Side-chain substitutions in a nanobody against an NTF2 family protein

The target, a nuclear transport factor 2 family protein from a Chloroflexota bacterium, presented a site where aliphatic and aromatic side chains lay among acidic and basic ones. A binder had to cover the nonpolar surface without burying charges or leaving polar groups unpaired. All structures and binding effects described here were computed, not measured.

Target sequence: MPIDEQELIDLQNDWMDAWQRQDRARLEVILAPEFTLTSARTDQLVDRAEWLRLLDAVKAESFAYSEFRIDVFGDAAVVRSRLTQVATVGDQRWDATFALTDVWIRRHGRWQVVARHSSNPPSQAFTD

Starting nanobody sequence: EVQLVESGGGLVQAGGSLRLSCVASGINVSNGLLAWYRQPPGNERDWVATIGGFFIIYADSVKGRFTVSRDNAKNTLYLQMNSLEPEDTATYYCWDAFTNIWGQGTLVTVSS

The predicted pose of the binder on its target:
């Protein structure tokens, strides 16, 4: 596996590990200042500050990535994956599976994520 | 001061539809982590649905019948309830997870 691809896989996992630990300092290193997220499940753009605010109310219980596909274009990369995540908000615990596209940019010798798009996996989309 | 005010409850026949509103002040619905709960008469409060910036999740008992949405310009959260059943009879509350503030509730009665 190319070095950049392995580094991006490690960063994908480190992002979720840092969320689970509520490590804001590490998340601010991983998330680019211009980070945004869109979702097929809602109608809004989520910026970096809004994403980081999740630490105040969402307890990330566990996660697992699978089905990585990584395309590197110099200092840009597109990472596609599947993520299963268990979380708690208030008294409700639930899990969700996402099909993800993440865009990473390398600047000053390191990768930061600049965009995430989250959608339903095809098999789960047909059960509702 | 953070306030959530529900409205739109009432009496409806089984099979009918109703839309509930939750108007927020002191927070923005657009970046909130908000939920609908309901309390059937004489019973504990049950979770109905949660909406965040990038996800919407429903209780199994309402999937396919209920839809959560929001209107950011009106700072309002909605619950569209279709194919209503007598078991849906309850006081419905909205809740903001970030502030732990609850609305006062709106009563929905579904007759058979």
């Amino acid at each position: 596996m190319p070095i950049d691809e392995q580094e991006l896989i490690d960063l994908q996992n480190d992002w979720m590990d840092a969320w689970q630990r509520q490590d804001r300092a590490r998340l601010e290193v991983i998330l680019a200042p211009e980070f945004t997220l869109t979702s097929a499940r809602t109608d809004q753009l989520v910026d970096r500050a809004e994403w980081l605010r999740l630490l105040d109310a969402v307890k990330a219980e566990s996660f697992a990535y699978s089905e990585f596909r990584i395309d590197v274009f110099g200092d840009a990369a597109v990472v596609r994956s599947r993520l299963t995540q268990v979380a708690t908000v208030g008294d409700q615990r639930w899990d969700a599976t996402f099909a993800l596209t993440d865009v990473w940019i390398r600047r000053h010798g390191r990768w930061q994520v600049v965009a995430r798009h989250s959608s339903n996996p095809p098999s789960q989309a047909f059960t509702d | 001061e953070v306030q959530l005010v529900e409205s739109g409850g009432g009496l409806v026949q089984a099979g009918g539809s109703l839309r509930l509103s939750c108007v927020a002040s002191g927070i923005n619905v657009s970046n909130g982590l908000l939920a609908w709960y309901r309390q059937p008469p004489g019973n504990e409060r049950d979770w109905v649905a949660t909406i965040g910036g990038f996800f919407i999740i429903y209780a199994d008992s309402v999937k396919g019948r209920f839809t959560v949405s929001r209107d950011n310009a009106k700072n309002t959260l909605y619950l569209q309830m279709n194919s209503l059943e007598p078991e849906d009879t309850a006081t419905y509350y909205c809740w903001d997870a970030f502030t732990n503030i609850w609305g006062q509730g709106t009563l929905v009665t579904v007759s058979s």

Residues were numbered sequentially along each chain, not by an antibody scheme. In the starting model, the binder's CDR1 met the target's Gln44, Glu50, Arg53 and Val89. CDR2 reached from the loop around target Thr42 to Trp94 on a strand, while CDR3 touched target Arg53, Ala57, Val89 and Gly90. Each trial altered the best design so far, called the parent.

Trial 1. N31T and F55I were made together. In CDR1, Asn31 had touched target Glu50 and hydrogen-bonded to Arg53; in CDR2, Phe55 had rested on target Trp94. The pair left the predicted hold on the target about as it was. Thr31 kept the Glu50 contact without the Arg53 bonds, and Ile55 still met Trp94, suggesting that neither those bonds nor a ring at 55 was essential. The parent was retained.

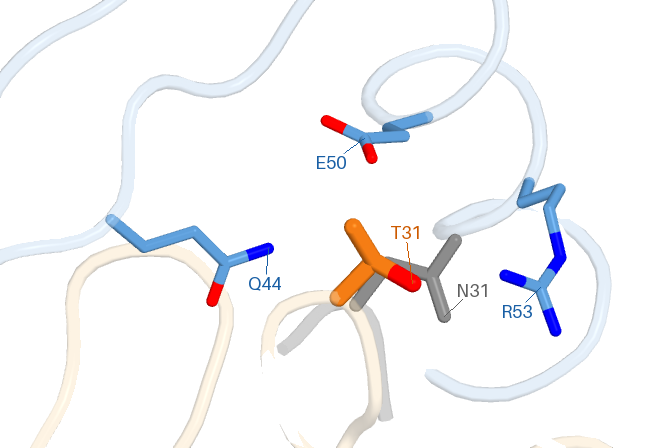
N31T near target Gln44, Glu50 and Arg53, with the old side chain gray, the new one orange and target residues blue. Here and below, any dashes link polar atoms that lie close in one sampled model; only those that persist from model to model count as bonds in the text.

Trial 2. I57L in CDR2 was combined with W95F in CDR3. Ile57 had contacted target Trp94, and Trp95 had covered target Val89 and Gly90. The change seemed to hurt predicted binding and was dropped. Leu57 still reached Trp94, but Phe95 made no stable contact, and binder Tyr37 lost its hydrogen bond to target Asp91. The smaller ring at 95 was the likelier cause, though it was not tested alone.

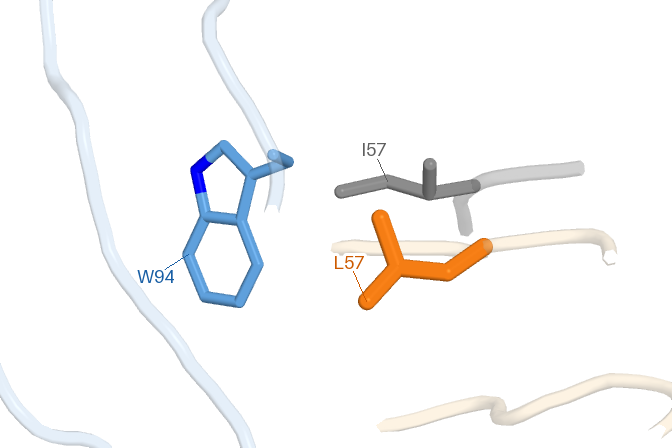
I57L beside target Trp94.

Trial 3. G53F added a side chain in CDR2, where glycine had offered only a backbone hydrogen bond to target Thr42. Next to the parent, the variant was predicted to bind better. The pose shifted, the new ring lay against target Val46, Glu50 and Leu54, and its backbone bonded to Ser39. Covering nonpolar surface between the target's loop and helix probably accounted for the gain. This design became the parent.

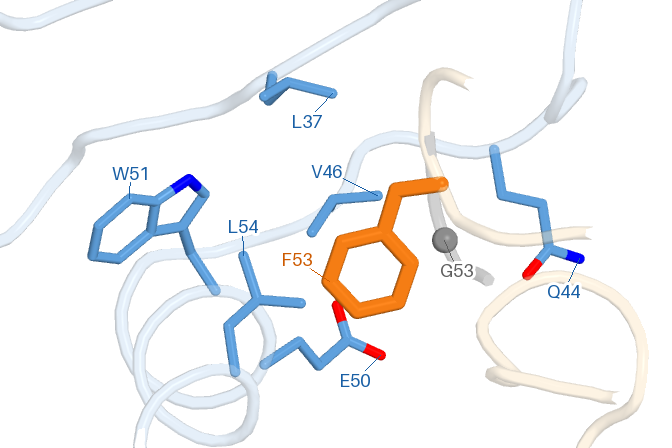
G53F among target Leu37, Gln44, Val46, Glu50, Trp51 and Leu54.

Trial 4. F54H altered the next CDR2 residue, whose ring had leaned on target Phe98. With histidine there, the binder was expected to bind much as before. His54 preserved that contact and also reached target Ser118, so a flat but more polar ring appeared acceptable. The parent kept Phe54.

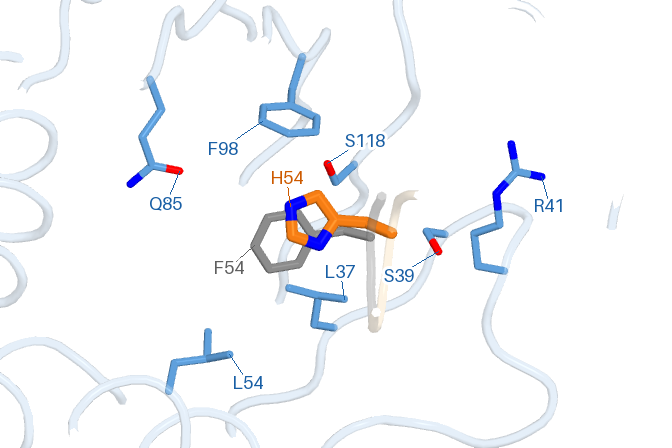
F54H near target Leu37, Ser39, Phe98 and Ser118.

Trial 5. F53S was paired with F98Y in CDR3. Phe53 had covered target Val46, Glu50 and Leu54, and the binder's Phe98 had touched target Arg53, Leu54 and Ala57. Predicted affinity worsened, and the pair was discarded. In a shifted pose, Ser53 hydrogen-bonded to target Glu50 but lost the nonpolar contacts, while Tyr98 traded target Leu54 for Asp56. A hydrogen bond was plausibly a poor substitute for the ring at 53, although Tyr98 may have contributed.

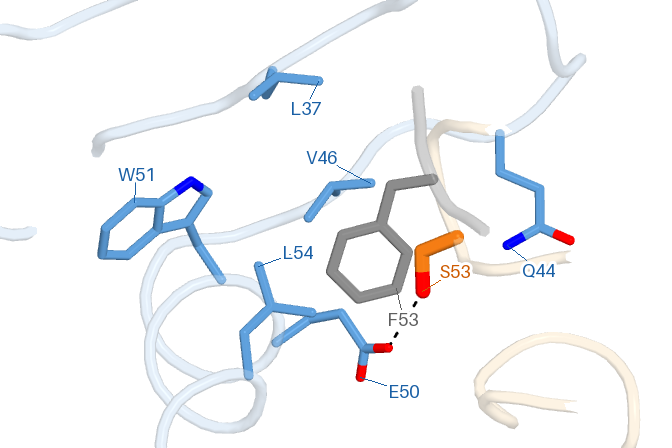
F53S near target Val46, Glu50, Trp51 and Leu54.

Trial 6. L33K in CDR1 accompanied A97S in CDR3. Leu33 had rested against target Val89, and Ala97 had only grazed target Ala57 and Val89. Modelled binding deteriorated sharply, and the parent stood. The variant could not be placed reliably on the target, so its contacts were unknown. Putting a charged lysine against valine could have been costly, but the serine's share could not be separated.

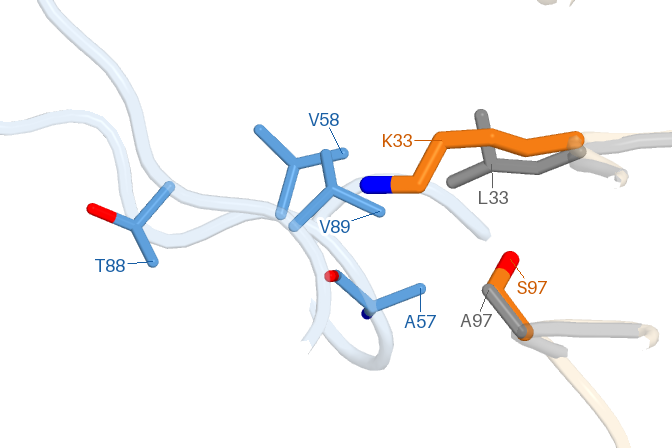
L33K and A97S laid onto the parent's pose, near target Ala57, Val58, Thr88 and Val89.

Trial 7. F54W and A97L enlarged two residues: Phe54, which had contacted target Phe98, and Ala97, at the fringe of target Ala57 and Val89. The pair left the predicted hold far looser and was not kept. Again no trustworthy binding arrangement emerged. Crowding at either position was possible, but there were no contacts to confirm it.

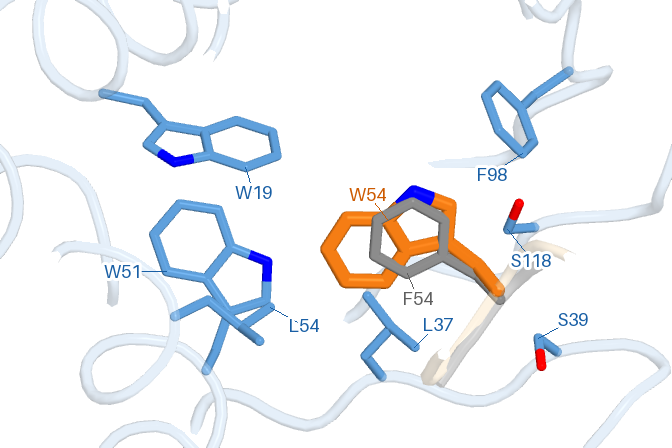
F54W among target Trp19, Leu37, Trp51, Leu54 and Phe98.

Trial 8. F53L alone replaced the ring lying against target Val46, Glu50 and Leu54. The substitution appeared to weaken computed binding, so Phe53 stayed. Leucine retained the Val46 and Leu54 contacts but no longer reached Glu50, and its backbone bond moved from target Ser39 to Thr42. Hydrophobicity alone seemed insufficient; the breadth of the ring probably mattered.

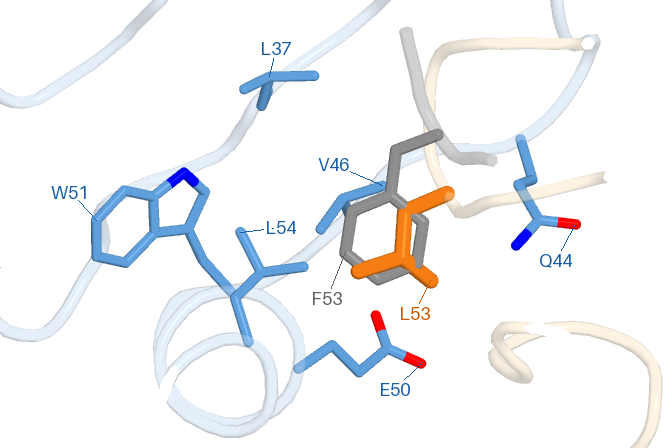
F53L near target Val46, Glu50, Trp51 and Leu54.

Trial 9. L33F and I57T changed the residues that had touched target Val89 and Trp94, respectively. Compared with the parent, the variant bound worse in the prediction and was set aside. Phe33 extended to target Leu54 and Val58 as well as Val89, and Thr57 remained on Trp94. The contacts did not explain the loss; extra bulk at 33 or a more polar residue at 57 could have been responsible.

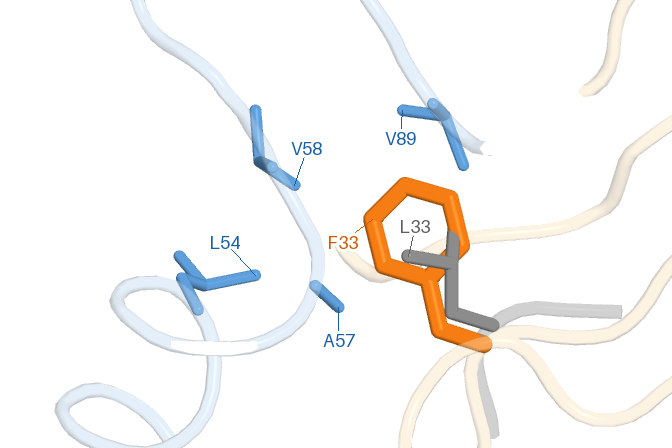
L33F near target Leu54, Ala57, Val58 and Val89.

Trial 10. S30E introduced an acid into CDR1, where serine had hydrogen-bonded to target Thr42 through its backbone and to Gln44 through its side chain. With glutamate, the binder was predicted to bind far less avidly, and Ser30 was retained. Glu30 still met Gln44, but the pose moved, and the binder's Arg70 and Asn72 lost bonds to target Arg41 and Asp43. A negative charge probably suited this Asp43-bearing loop poorly.

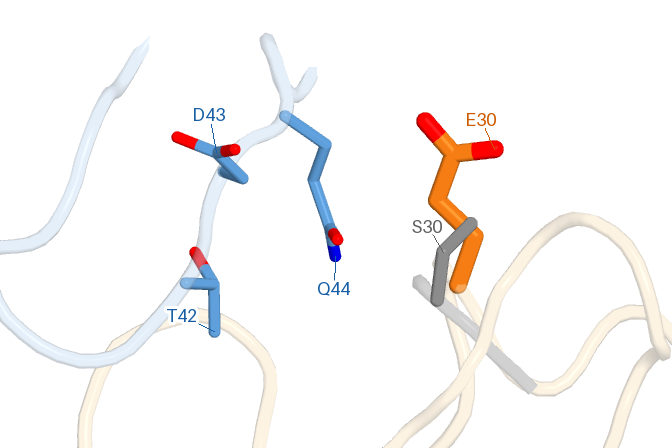
S30E beside target Thr42, Asp43 and Gln44.

Trial 11. S30Y replaced the same serine, bonded to target Thr42 and Gln44, while I56L changed a CDR2 residue lying against target Arg41. Computed affinity improved. Tyr30 lay along Gln44 and hydrogen-bonded to the backbone of target Leu45, and Leu56 kept the Arg41 contact. Tyrosine's broad, neutral surface and hydroxyl offered the more evident explanation, but neither substitution was isolated. Both entered the new parent.

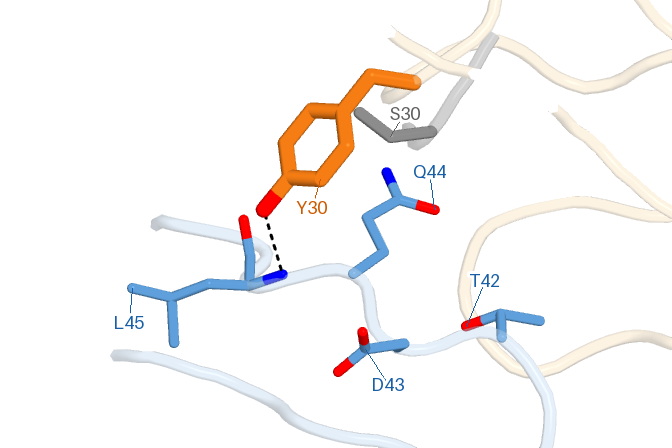
S30Y beside target Thr42, Asp43, Gln44 and Leu45.

Trial 12. F53L was repeated in this background, where Phe53 had covered target Val46, Glu50 and Leu54 and made backbone bonds to Thr42 and Gln44. Binding was predicted to deteriorate, and phenylalanine was kept. Leu53 again missed Glu50, while its backbone now bonded to target Ser39. Because the backbone partners differed between the two leucine trials, reduced side-chain coverage was the more consistent explanation.

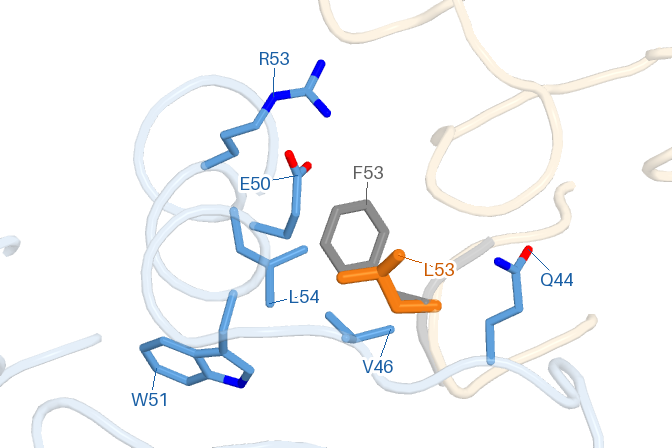
F53L near target Gln44, Val46, Glu50 and Leu54.

Trial 13. F54T was combined with A97Q. Phe54 had by now nestled among target Trp19, Leu37, Leu54 and Phe98, whereas Ala97 had hardly reached target Ala57 and Val89. The substitutions greatly loosened the modelled hold and were dropped. Thr54 touched only target Leu37 and Ser118. Gln97 bonded to the backbone of target Ala57 and Gly90, but binder Trp95 lost its contact with Val89. Both an underfilled pocket and a disturbed CDR3 were plausible causes.

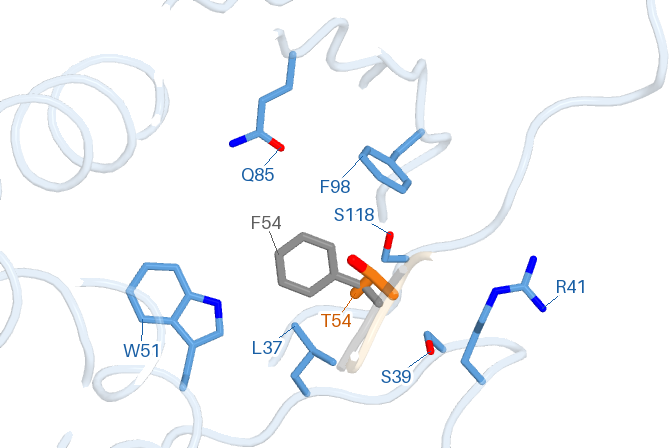
F54T near target Leu37, Ser39, Phe98 and Ser118.

Trial 14. W95Y alone replaced the indole that had covered target Val89 and Gly90. The change seemed to harm predicted binding, so Trp95 remained. Like phenylalanine earlier, tyrosine formed no lasting contact with the target. A single ring was probably too small to span the gap.

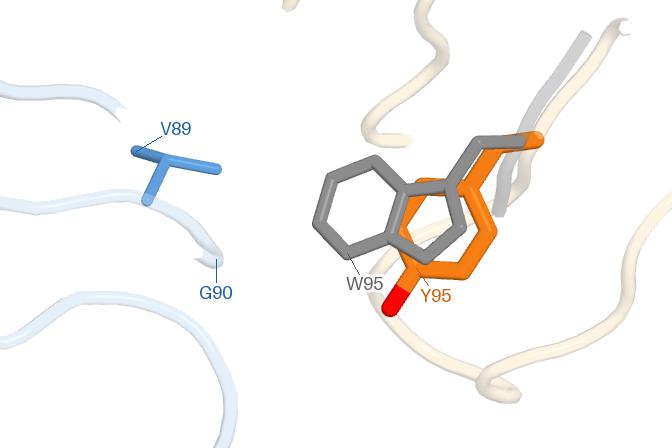
W95Y near target Val89 and Gly90.

Trial 15. Y30D was tested together with W95Y. Tyr30 had engaged target Gln44 and the Leu45 backbone, and Trp95 had met target Val89 and Gly90. Next to the parent, which was retained, the variant was predicted to bind far worse. Tyr95 again lost contact. Asp30 hydrogen-bonded along target Thr42, Asp43 and Gln44 but sat close to the like charge of Asp43. The loss exceeded that from W95Y alone, suggesting that repulsion outweighed the new bonds.

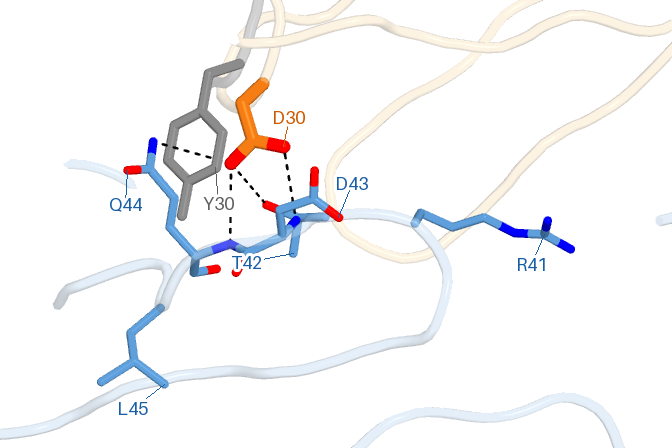
Y30D beside target Arg41, Thr42, Asp43, Gln44 and Leu45.

Trial 16. F55L and I57F changed two CDR2 residues. Phe55 had touched target Trp94 and Phe98, and Ile57 had touched Trp94. With both substitutions, the binder was expected to bind more avidly. Leu55 kept only Trp94, while Phe57 spread across target Gln92, Trp94 and Ala96. Wider coverage of this strand may have helped, although the credit belonged to the pair. The variant became the parent.

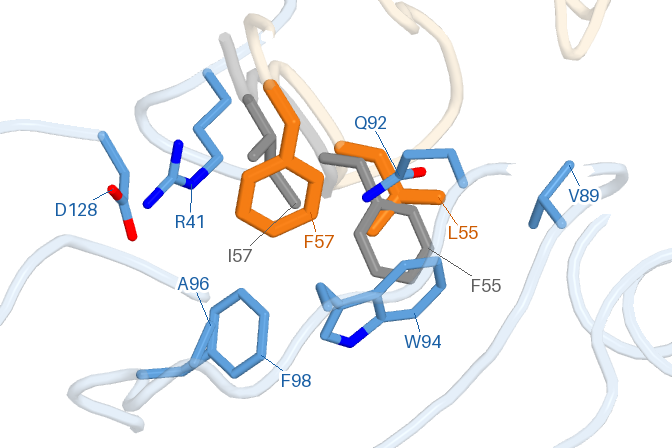
I57F and F55L near target Gln92, Trp94, Ala96 and Phe98.

Trial 17. F54L and F57Y altered the ring held among target Trp19, Leu37, Leu54 and Phe98 and the ring covering target Gln92, Trp94 and Ala96. Predicted affinity worsened greatly, and neither was kept. The leucine lost target Trp19 and Leu54. Tyr57 bonded to target Arg41 and kept Trp94, but left Gln92 and Ala96. Reduced coverage at either position could have explained the result.

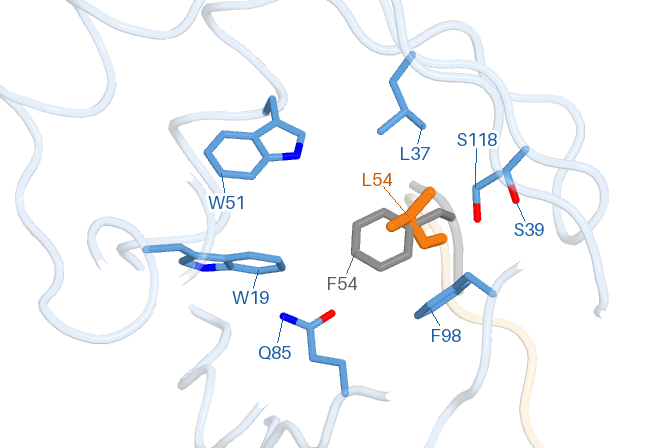
F54L among target Trp19, Leu37, Trp51 and Phe98.

Trial 18. L56W enlarged the residue resting against target Arg41. Computed binding deteriorated steeply, and the parent stood. Trp56 also reached target Ala40 and Asn120, but binder Tyr30 lost its bond to target Leu45, and binder Phe53 exchanged its backbone bonds to Thr42 and Gln44 for one to Ser39. The bulky indole probably disturbed the fit along the target loop.

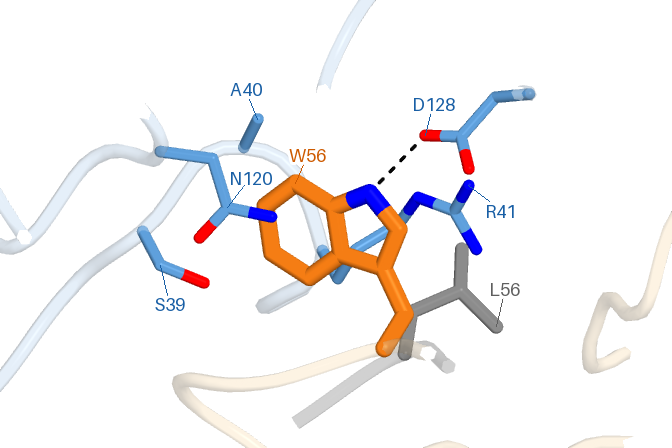
L56W near target Ser39, Ala40, Arg41 and Asn120.

The best design was that of trial 16, carrying S30Y, G53F, F55L, I56L and I57F. It was predicted to bind far better than the starting nanobody, with a confidently modelled interface.

Final sequence: EVQLVESGGGLVQAGGSLRLSCVASGINVYNGLLAWYRQPPGNERDWVATIGFFLLFYADSVKGRFTVSRDNAKNTLYLQMNSLEPEDTATYYCWDAFTNIWGQGTLVTVSS

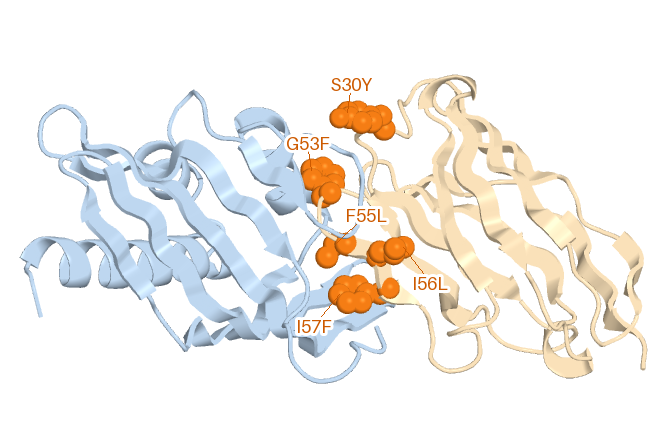
The final complex, with the target pale blue, the binder pale orange and side chains differing from the start shown as orange spheres.

The predictions favored an interface carried by aromatic side chains of the right size. The clearest preferences were for binder Phe53 over target Val46, Glu50 and Leu54, and binder Trp95 over target Val89 and Gly90; smaller residues fared worse at both. Position 54 appeared to suit a modest flat ring, phenylalanine or histidine, beside target Phe98. Paired substitutions supported Tyr30 along target Gln44 and Leu45, and Phe57 across target Gln92, Trp94 and Ala96. Leucine served at 55 and 56, against target Trp94 and Arg41.

The predictions argued against an acid at binder position 30, near target Asp43, and against tryptophan at 56. They also favored keeping the binder's Leu33 and Ala97, though these were only ever changed alongside other residues. Added hydrogen bonds did not rescue variants that gave up nonpolar coverage or brought like charges together.